The target is a DUF3037 domain-containing protein. Its site combines strand residues with helical patches carrying both positive and negative charges, and the binder is an antibody Fv.

Target: MPAGEPFAYAVLRVIPDLERGECVNAGVVLFCRRARFLEARTAVDEARLHALAPTADGVAIAAYLRTLELIAAGDPAGGPVAAQEPSERFHWLVAPASTIVQPSTVHTGLTQDAPATLTRLMTRLVG

Starting Fv: VH: QVQLQESGPGLVKPSETLSLTCTVSGGGSLEGGYLYTWIRQSPGKGLEWIGHIFGGEYTEYNPSLKSRLTISIDTSKTQFSLKLSSVTAADTAIYYCVRIPFIRFKVIWGQGTMVTVSS VL: DIQMTQSPSSLSASVGDRVTITCQASQDIGDDLNWYQQKPGKAPKLLIYDTKKLQTGVPSRFSGSGSGTDFTFTISSLQPEDIATYFCQHDEDLPPAFGGGTKVEIK

Predicted starting complex, target first:
Amino acid sequence: MPAGEPFAYAVLRVIPDLERGECVNAGVVLFCRRARFLEARTAVDEARLHALAPTADGVAIAAYLRTLELIAAGDPAGGPVAAQEPSERFHWLVAPASTIVQPSTVHTGLTQDAPATLTRLMTRLVG
Amino acid sequence: QVQLQESGPGLVKPSETLSLTCTVSGGGSLEGGYLYTWIRQSPGKGLEWIGHIFGGEYTEYNPSLKSRLTISIDTSKTQFSLKLSSVTAADTAIYYCVRIPFIRFKVIWGQGTMVTVSS
Amino acid sequence: DIQMTQSPSSLSASVGDRVTITCQASQDIGDDLNWYQQKPGKAPKLLIYDTKKLQTGVPSRFSGSGSGTDFTFTISSLQPEDIATYFCQHDEDLPPAFGGGTKVEIK
């Protein structure tokens, strides 16, 4: 039985108040080098965000998450990082940051279908 | 500084099991995002990838060795290990443990340990 | 399995010479090719990853180029400390594989 291909992922978390450090999961970025797959998918649960931070700027958060999706896709609208090779874009997306959107530590696994794995992770971790 | 150190017997009899351990120090627990890897180098043959373990439980093995090979991890001891059964003289080599990142290409090698298969 | 054919197997050159080593993959590996240096009695050391990217601390006299199936490693001006065996390596598919190596010596 085929074992699949190694992949890495991180959860993208919104931290509306950096001093408090409380977060809401809002996306997953997944890289499978052998399948040449890199995608970030985001979704903000407005009820959770509001419960955590009633004054959070949801529009600004959504725009920033959209930029991360564009960077993962290599779309020039995501800015200069989007022009880099997939492994470099993944590295940038999961690098430690002190912004209101931050990645988790990187996790790894095996996948036989990277898009399907990303969908499952979105459902389980974000959904 | 993260460091890797191989340990195990330097001499193994034919048909027995070669068993090596790699101790990872200087990095806390065994971190995610890395491929904890075994590579060997035989005299005159060059470098051969053996296999790796990642995500605490997932393995990939060189198909040429897969039937004889087990790689495992012990996170409580910050170690990962290699077992290769039914060894022959062809398995005589320097064995390296190697930490290879998914996200940053900063590769860390152990010093290597010579294993000789001989009666 | 993807085979890596590396040439030459050995070479001798003078200090200051330009040294070139080639690797050919049996199928398209994109830019998934790394170059390692191994000095006698030491573990291999990664010099170049993803065809042309220098690892931190690697002198700029080392470079890599190519894509697809044909790849080149160059030392622009050979130094005495560059005596080593050099290996190309792909990680495109299972199993990852190394070239046979090129032993570089000083005349």

The site includes target E5 to A8, R36 and T108 to L110 on strands, and R33, R34, E88, F90 and H91 on helices. Binder residues are marked heavy or light and numbered sequentially along each chain. Each mutant is built on and compared with the reference, the best design so far. All structures and binding effects here are computed and would need testing by experiment.

## Mutant 1

Problem: Light D91 in CDR-L3 forms a salt bridge with target R34. What does light D91R do?

Solution: It scores below the reference and is dropped. No reliable pose emerges, but an arginine probably repels this basic patch.

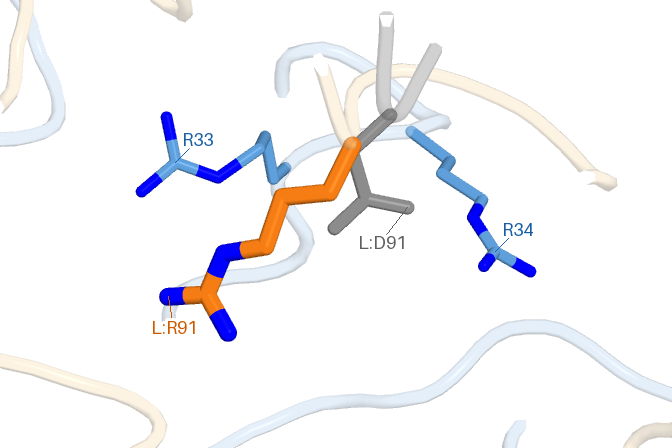
Light D91R near target R33 and R34, with the old side chain gray, the new one orange and target residues blue. These views use one predicted model apiece and draw its polar contacts as dashes; a bond that most other predictions lack is treated as absent in the text.

## Mutant 2

Problem: Heavy F105 in CDR-H3 has no stable target contact. Does heavy F105G matter?

Solution: The mutation is computed to be favorable and is kept. Glycine makes no steady contact either, but heavy I103 gains packing against target F31, and heavy R104 pairs with target E88. Light D50 and D91 lose their bonds to target S87 and R34, respectively. Removing the ring may let the loop settle differently.

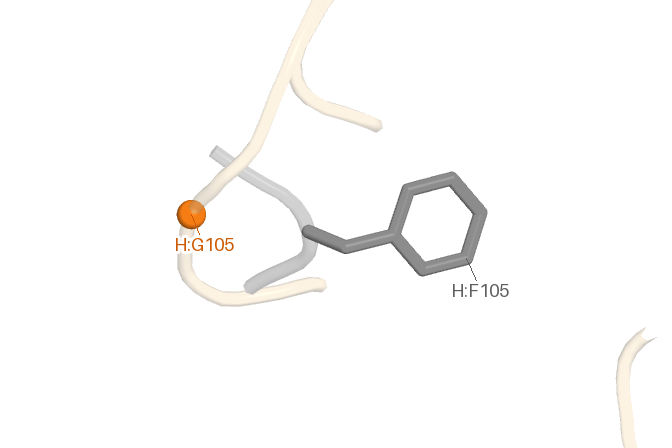
Heavy F105G, with the old binder overlaid on the new pose.

## Mutant 3

Problem: Light G30 in CDR-L1 lacks a steady contact. How does light G30Y fare?

Solution: It scores above the reference and replaces it. The tyrosine lies against target R36, probably offering the arginine a broad surface that glycine lacks.

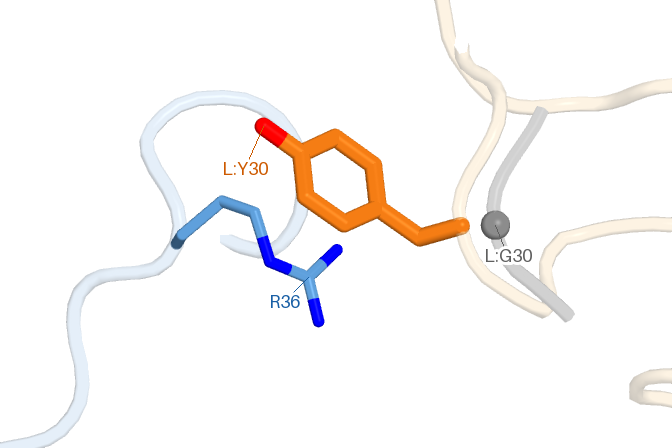
Light G30Y beside target R36.

## Mutant 4

Problem: Heavy F102 in CDR-H3 touches target P6, F7, A8 and T108. Light K53 (CDR-L2) and E92 (CDR-L3) form salt bridges with target E88 and R36, respectively. What follows from heavy F102Q with light K53Y/E92Y?

Solution: The set is computed to be strongly unfavorable and is discarded. Its pose is uncertain. Losing an aromatic anchor and two charge pairs could explain this, though their effects cannot be separated.

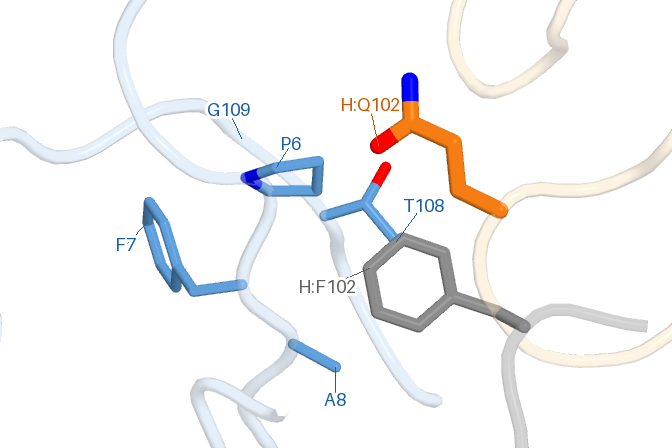
Heavy F102Q with target P6, F7, A8, T108 and G109.

## Mutant 5

Problem: Light D32 in CDR-L1 forms salt bridges with target R33 and R36. In CDR-L3, light E92 pairs with target R36 and light D93 grazes target R34. What does light D32Y/E92K/D93S do?

Solution: It scores above the reference, and all three mutations carry forward. Light Y32 rests against target R33 and hydrogen-bonds to its backbone, while light K92 and S93 only brush target R34. Light D50 gains a salt bridge to target R33. These contacts apparently outweigh the lost pairs, but no single mutation can take the credit.

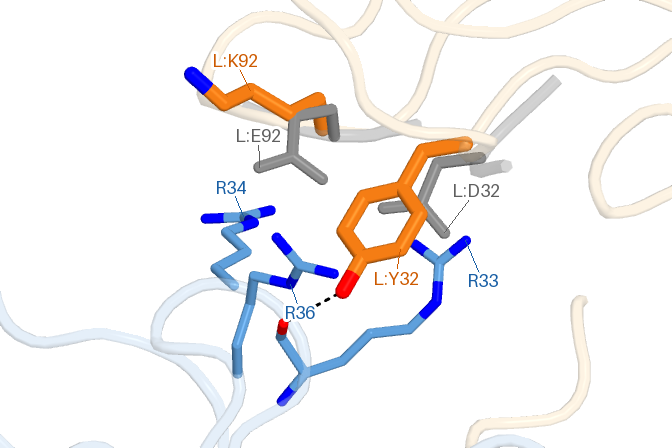
Light D32Y/E92K near target R33, R34 and R36.

## Mutant 6

Problem: Heavy Y58 in CDR-H2 covers target G109 and L110. How does heavy Y58D compare?

Solution: It scores about level with the reference, which stays. Aspartate still touches target L110, suggesting that the ring is dispensable.

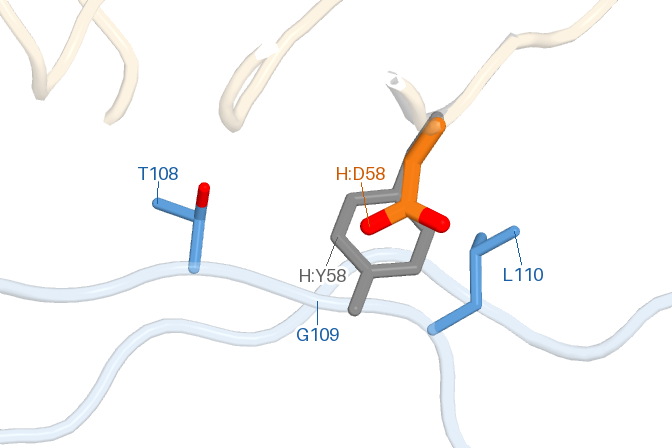
Heavy Y58D beside target T108, G109 and L110.

## Mutant 7

Problem: Heavy F54 in CDR-H2 contacts target P6 and T108 to L110, heavy P101 in CDR-H3 has no steady contact, and light Y30 meets target R36. What about heavy F54L/P101D with light Y30K?

Solution: The combination is computed to be unfavorable and is dropped. The pose shifts, heavy L54 retains only target L110, and neither new charged residue finds a steady partner. Losing two rings probably contributes.

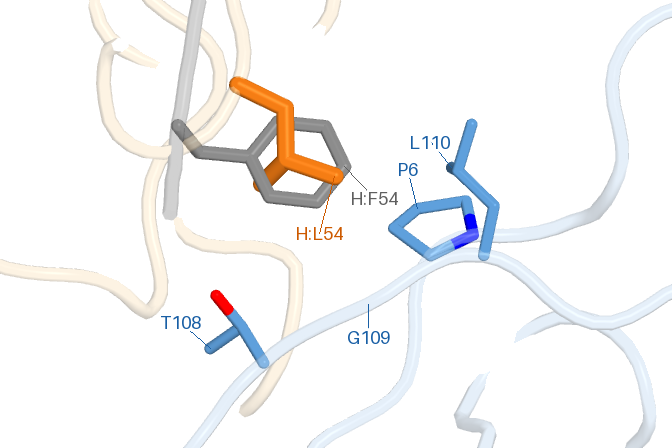
Heavy F54L with target P6 and T108 to L110.

## Mutant 8

Problem: Heavy Y58 touches target G109 and L110, and heavy F102 touches target P6 to A8 and T108. Heavy R104 in CDR-H3 pairs with target E88 and leans on target H91. How does heavy Y58K/F102I/R104K fare?

Solution: It scores far below the reference and is rejected. In a shifted pose, heavy K58 touches target A3 and L110, heavy I102 keeps only target P6 and T108, and heavy K104 keeps target H91 without the salt bridge. Reduced packing and altered charge interactions may share the blame.

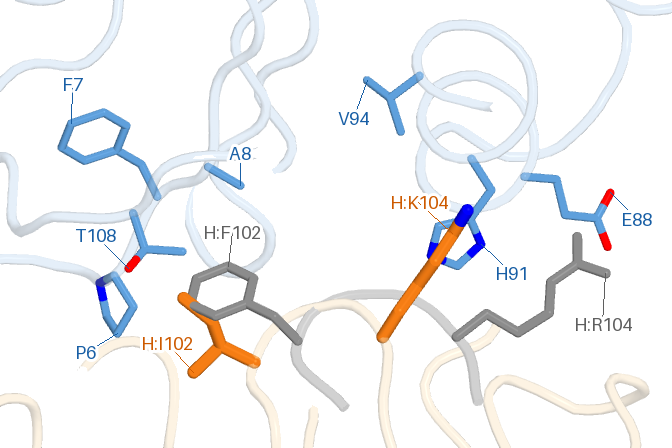
Heavy F102I/R104K with target P6 to A8, E88, H91 and T108.

## Mutant 9

Problem: Heavy G32 in CDR-H1 makes no lasting contact. What does heavy G32P do?

Solution: Proline is computed to be strongly unfavorable, so glycine stays. It just grazes target T108, while heavy F54 loses target T108 and heavy E60 loses target P6. Its constrained backbone may distort the neighboring loops.

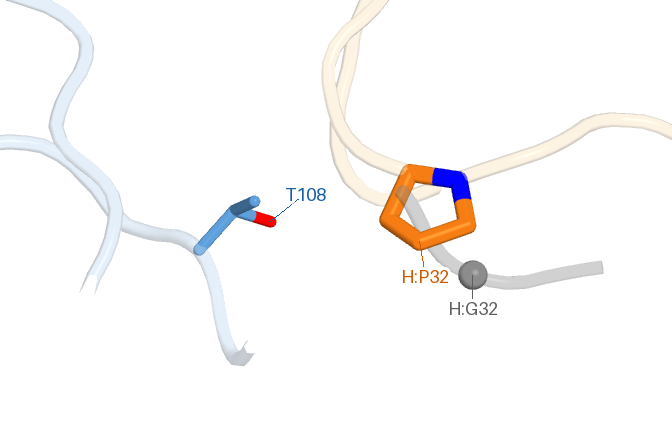
Heavy G32P near target T108.

## Mutant 10

Problem: Heavy F54 lies against target P6 and T108 to L110. What happens with heavy F54L alone?

Solution: The mutant scores below the reference and is set aside. Leucine keeps the other contacts but loses target T108, which instead hydrogen-bonds to the heavy G55 backbone. The larger, flat ring probably covers these strands better.

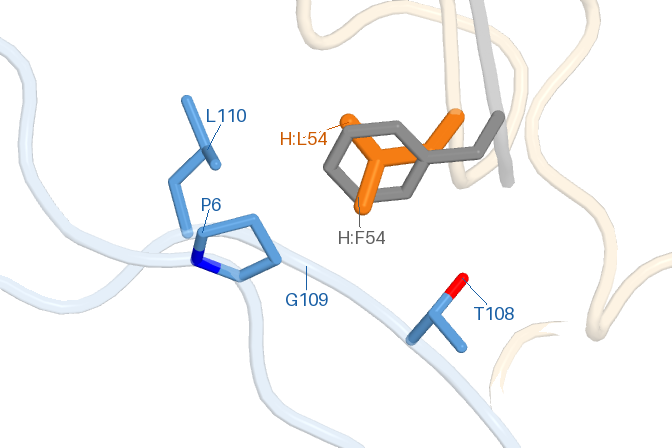
Heavy F54L beside target P6, T108, G109 and L110.

## Mutant 11

Problem: Heavy E60 in CDR-H2 pairs with target R34, touches target P6 and sits near the like-charged target E5. Heavy Y58 covers target G109 and L110, and light Y30 meets target R36. How does heavy Y58P/E60S with light Y30G compare?

Solution: It is computed to be unfavorable, and the reference holds. The pose moves, heavy P58 only skims target L110, and heavy S60 and light G30 have no steady contacts. Any of these losses could contribute.

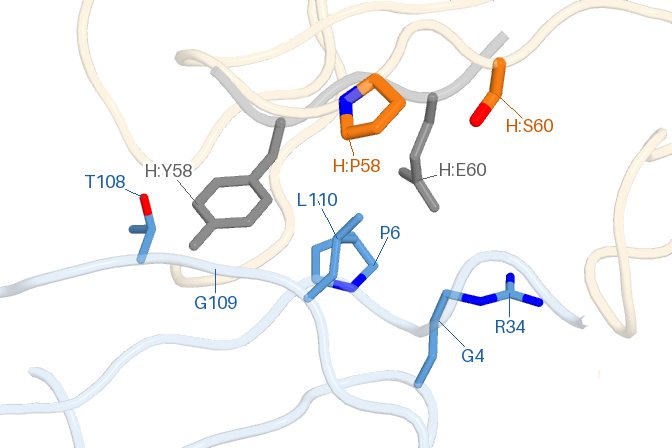
Heavy Y58P/E60S near target G4, P6, R34 and T108 to L110.

## Mutant 12

Problem: Light D31 in CDR-L1 sits near target E85, another acid. Does light D31S matter?

Solution: The mutation is computed to be roughly neutral and is not kept. Serine makes no steady contact, and the repulsion it removes is probably weak.

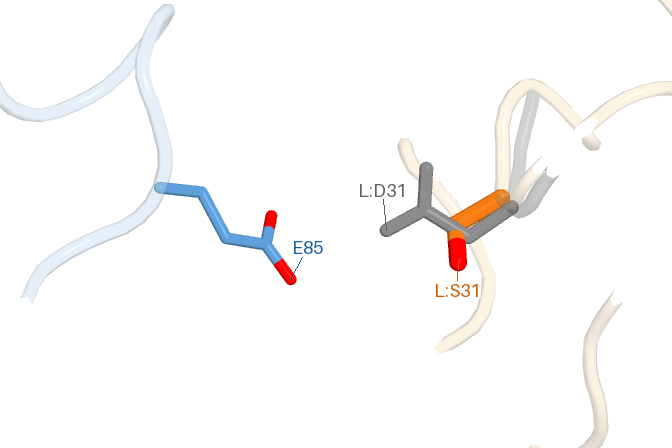
Light D31S near target E85.

## Mutant 13

Problem: Light Y32 rests on target R33 and hydrogen-bonds to its backbone. What does light Y32T do?

Solution: It scores far below the reference, so tyrosine remains. Threonine merely brushes target R36 and seems too short to replace the contacts with target R33.

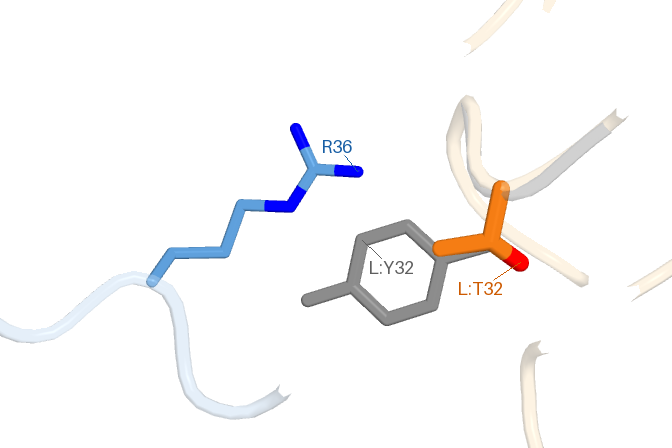
Light Y32T near target R36, with the old binder overlaid on the new pose.

## Mutant 14

Problem: Heavy Y58 contacts target G109 and L110. How does heavy Y58R fare?

Solution: Arginine is computed to be strongly unfavorable and is discarded. It touches target A3, hydrogen-bonds to the target G4 backbone and pairs with target E5, but also approaches target R34. Heavy F54, E60 and F102 each lose some packing. Since aspartate is tolerated here, repulsion and disturbed neighbors are likelier causes than the missing ring.

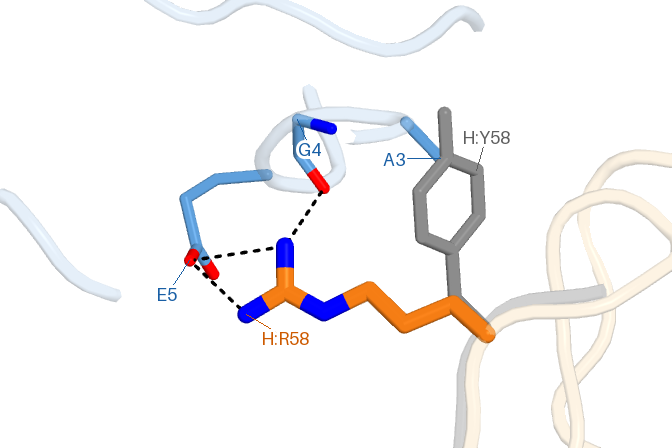
Heavy Y58R near target A3, G4 and E5, with the old binder overlaid on the new pose.

## Mutant 15

Problem: Light Y30 lies against target R36. What follows from light Y30D?

Solution: The mutant scores below the reference and is dropped. Aspartate finds no steady partner, although light D31 gains a salt bridge to target R36. Ring packing appears to serve this position better than opposite charge.

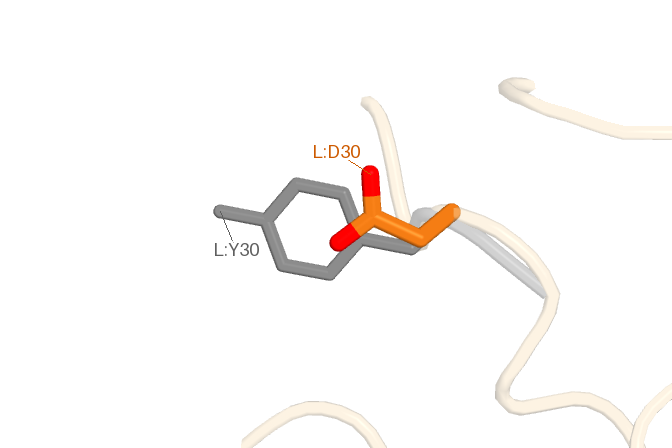
Light Y30D, with the old binder overlaid on the new pose.

## What the predictions favor

The best design is mutant 5, carrying heavy F105G and light G30Y/D32Y/E92K/D93S. It scores far above the start and has a confidently predicted interface.

Final Fv: VH: QVQLQESGPGLVKPSETLSLTCTVSGGGSLEGGYLYTWIRQSPGKGLEWIGHIFGGEYTEYNPSLKSRLTISIDTSKTQFSLKLSSVTAADTAIYYCVRIPFIRGKVIWGQGTMVTVSS VL: DIQMTQSPSSLSASVGDRVTITCQASQDIYDYLNWYQQKPGKAPKLLIYDTKKLQTGVPSRFSGSGSGTDFTFTISSLQPEDIATYFCQHDKSLPPAFGGGTKVEIK

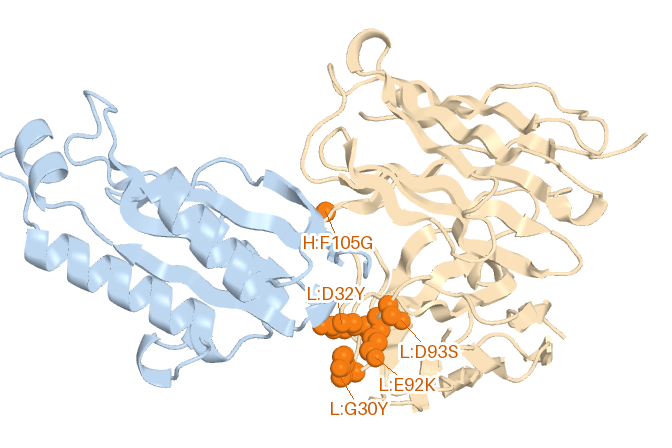
The final complex, with the target pale blue, the binder pale orange and side chains that differ from the start as orange spheres.

The predictions favor tyrosines at light 30 and 32, against target R36 and R33, and phenylalanine at heavy 54, over target P6 and T108 to L110. Heavy F102 on the strands and heavy R104 at target E88 also look worth keeping, though both are changed only in combinations. Heavy I103 adds hydrophobic packing against target F90 and H91. Complementary charges complete the modelled interface: heavy E60 with target R34, light K53 with target E88, and light D50 and D91 with target R33.

Glycine is preferred to phenylalanine at heavy 105 and to proline at heavy 32, while heavy 58 tolerates aspartate and light 31 serine. The predictions argue against arginine at heavy 58 or light 91, near the target's own arginines, and against trading the rings at heavy 54, light 30 and light 32 for smaller side chains.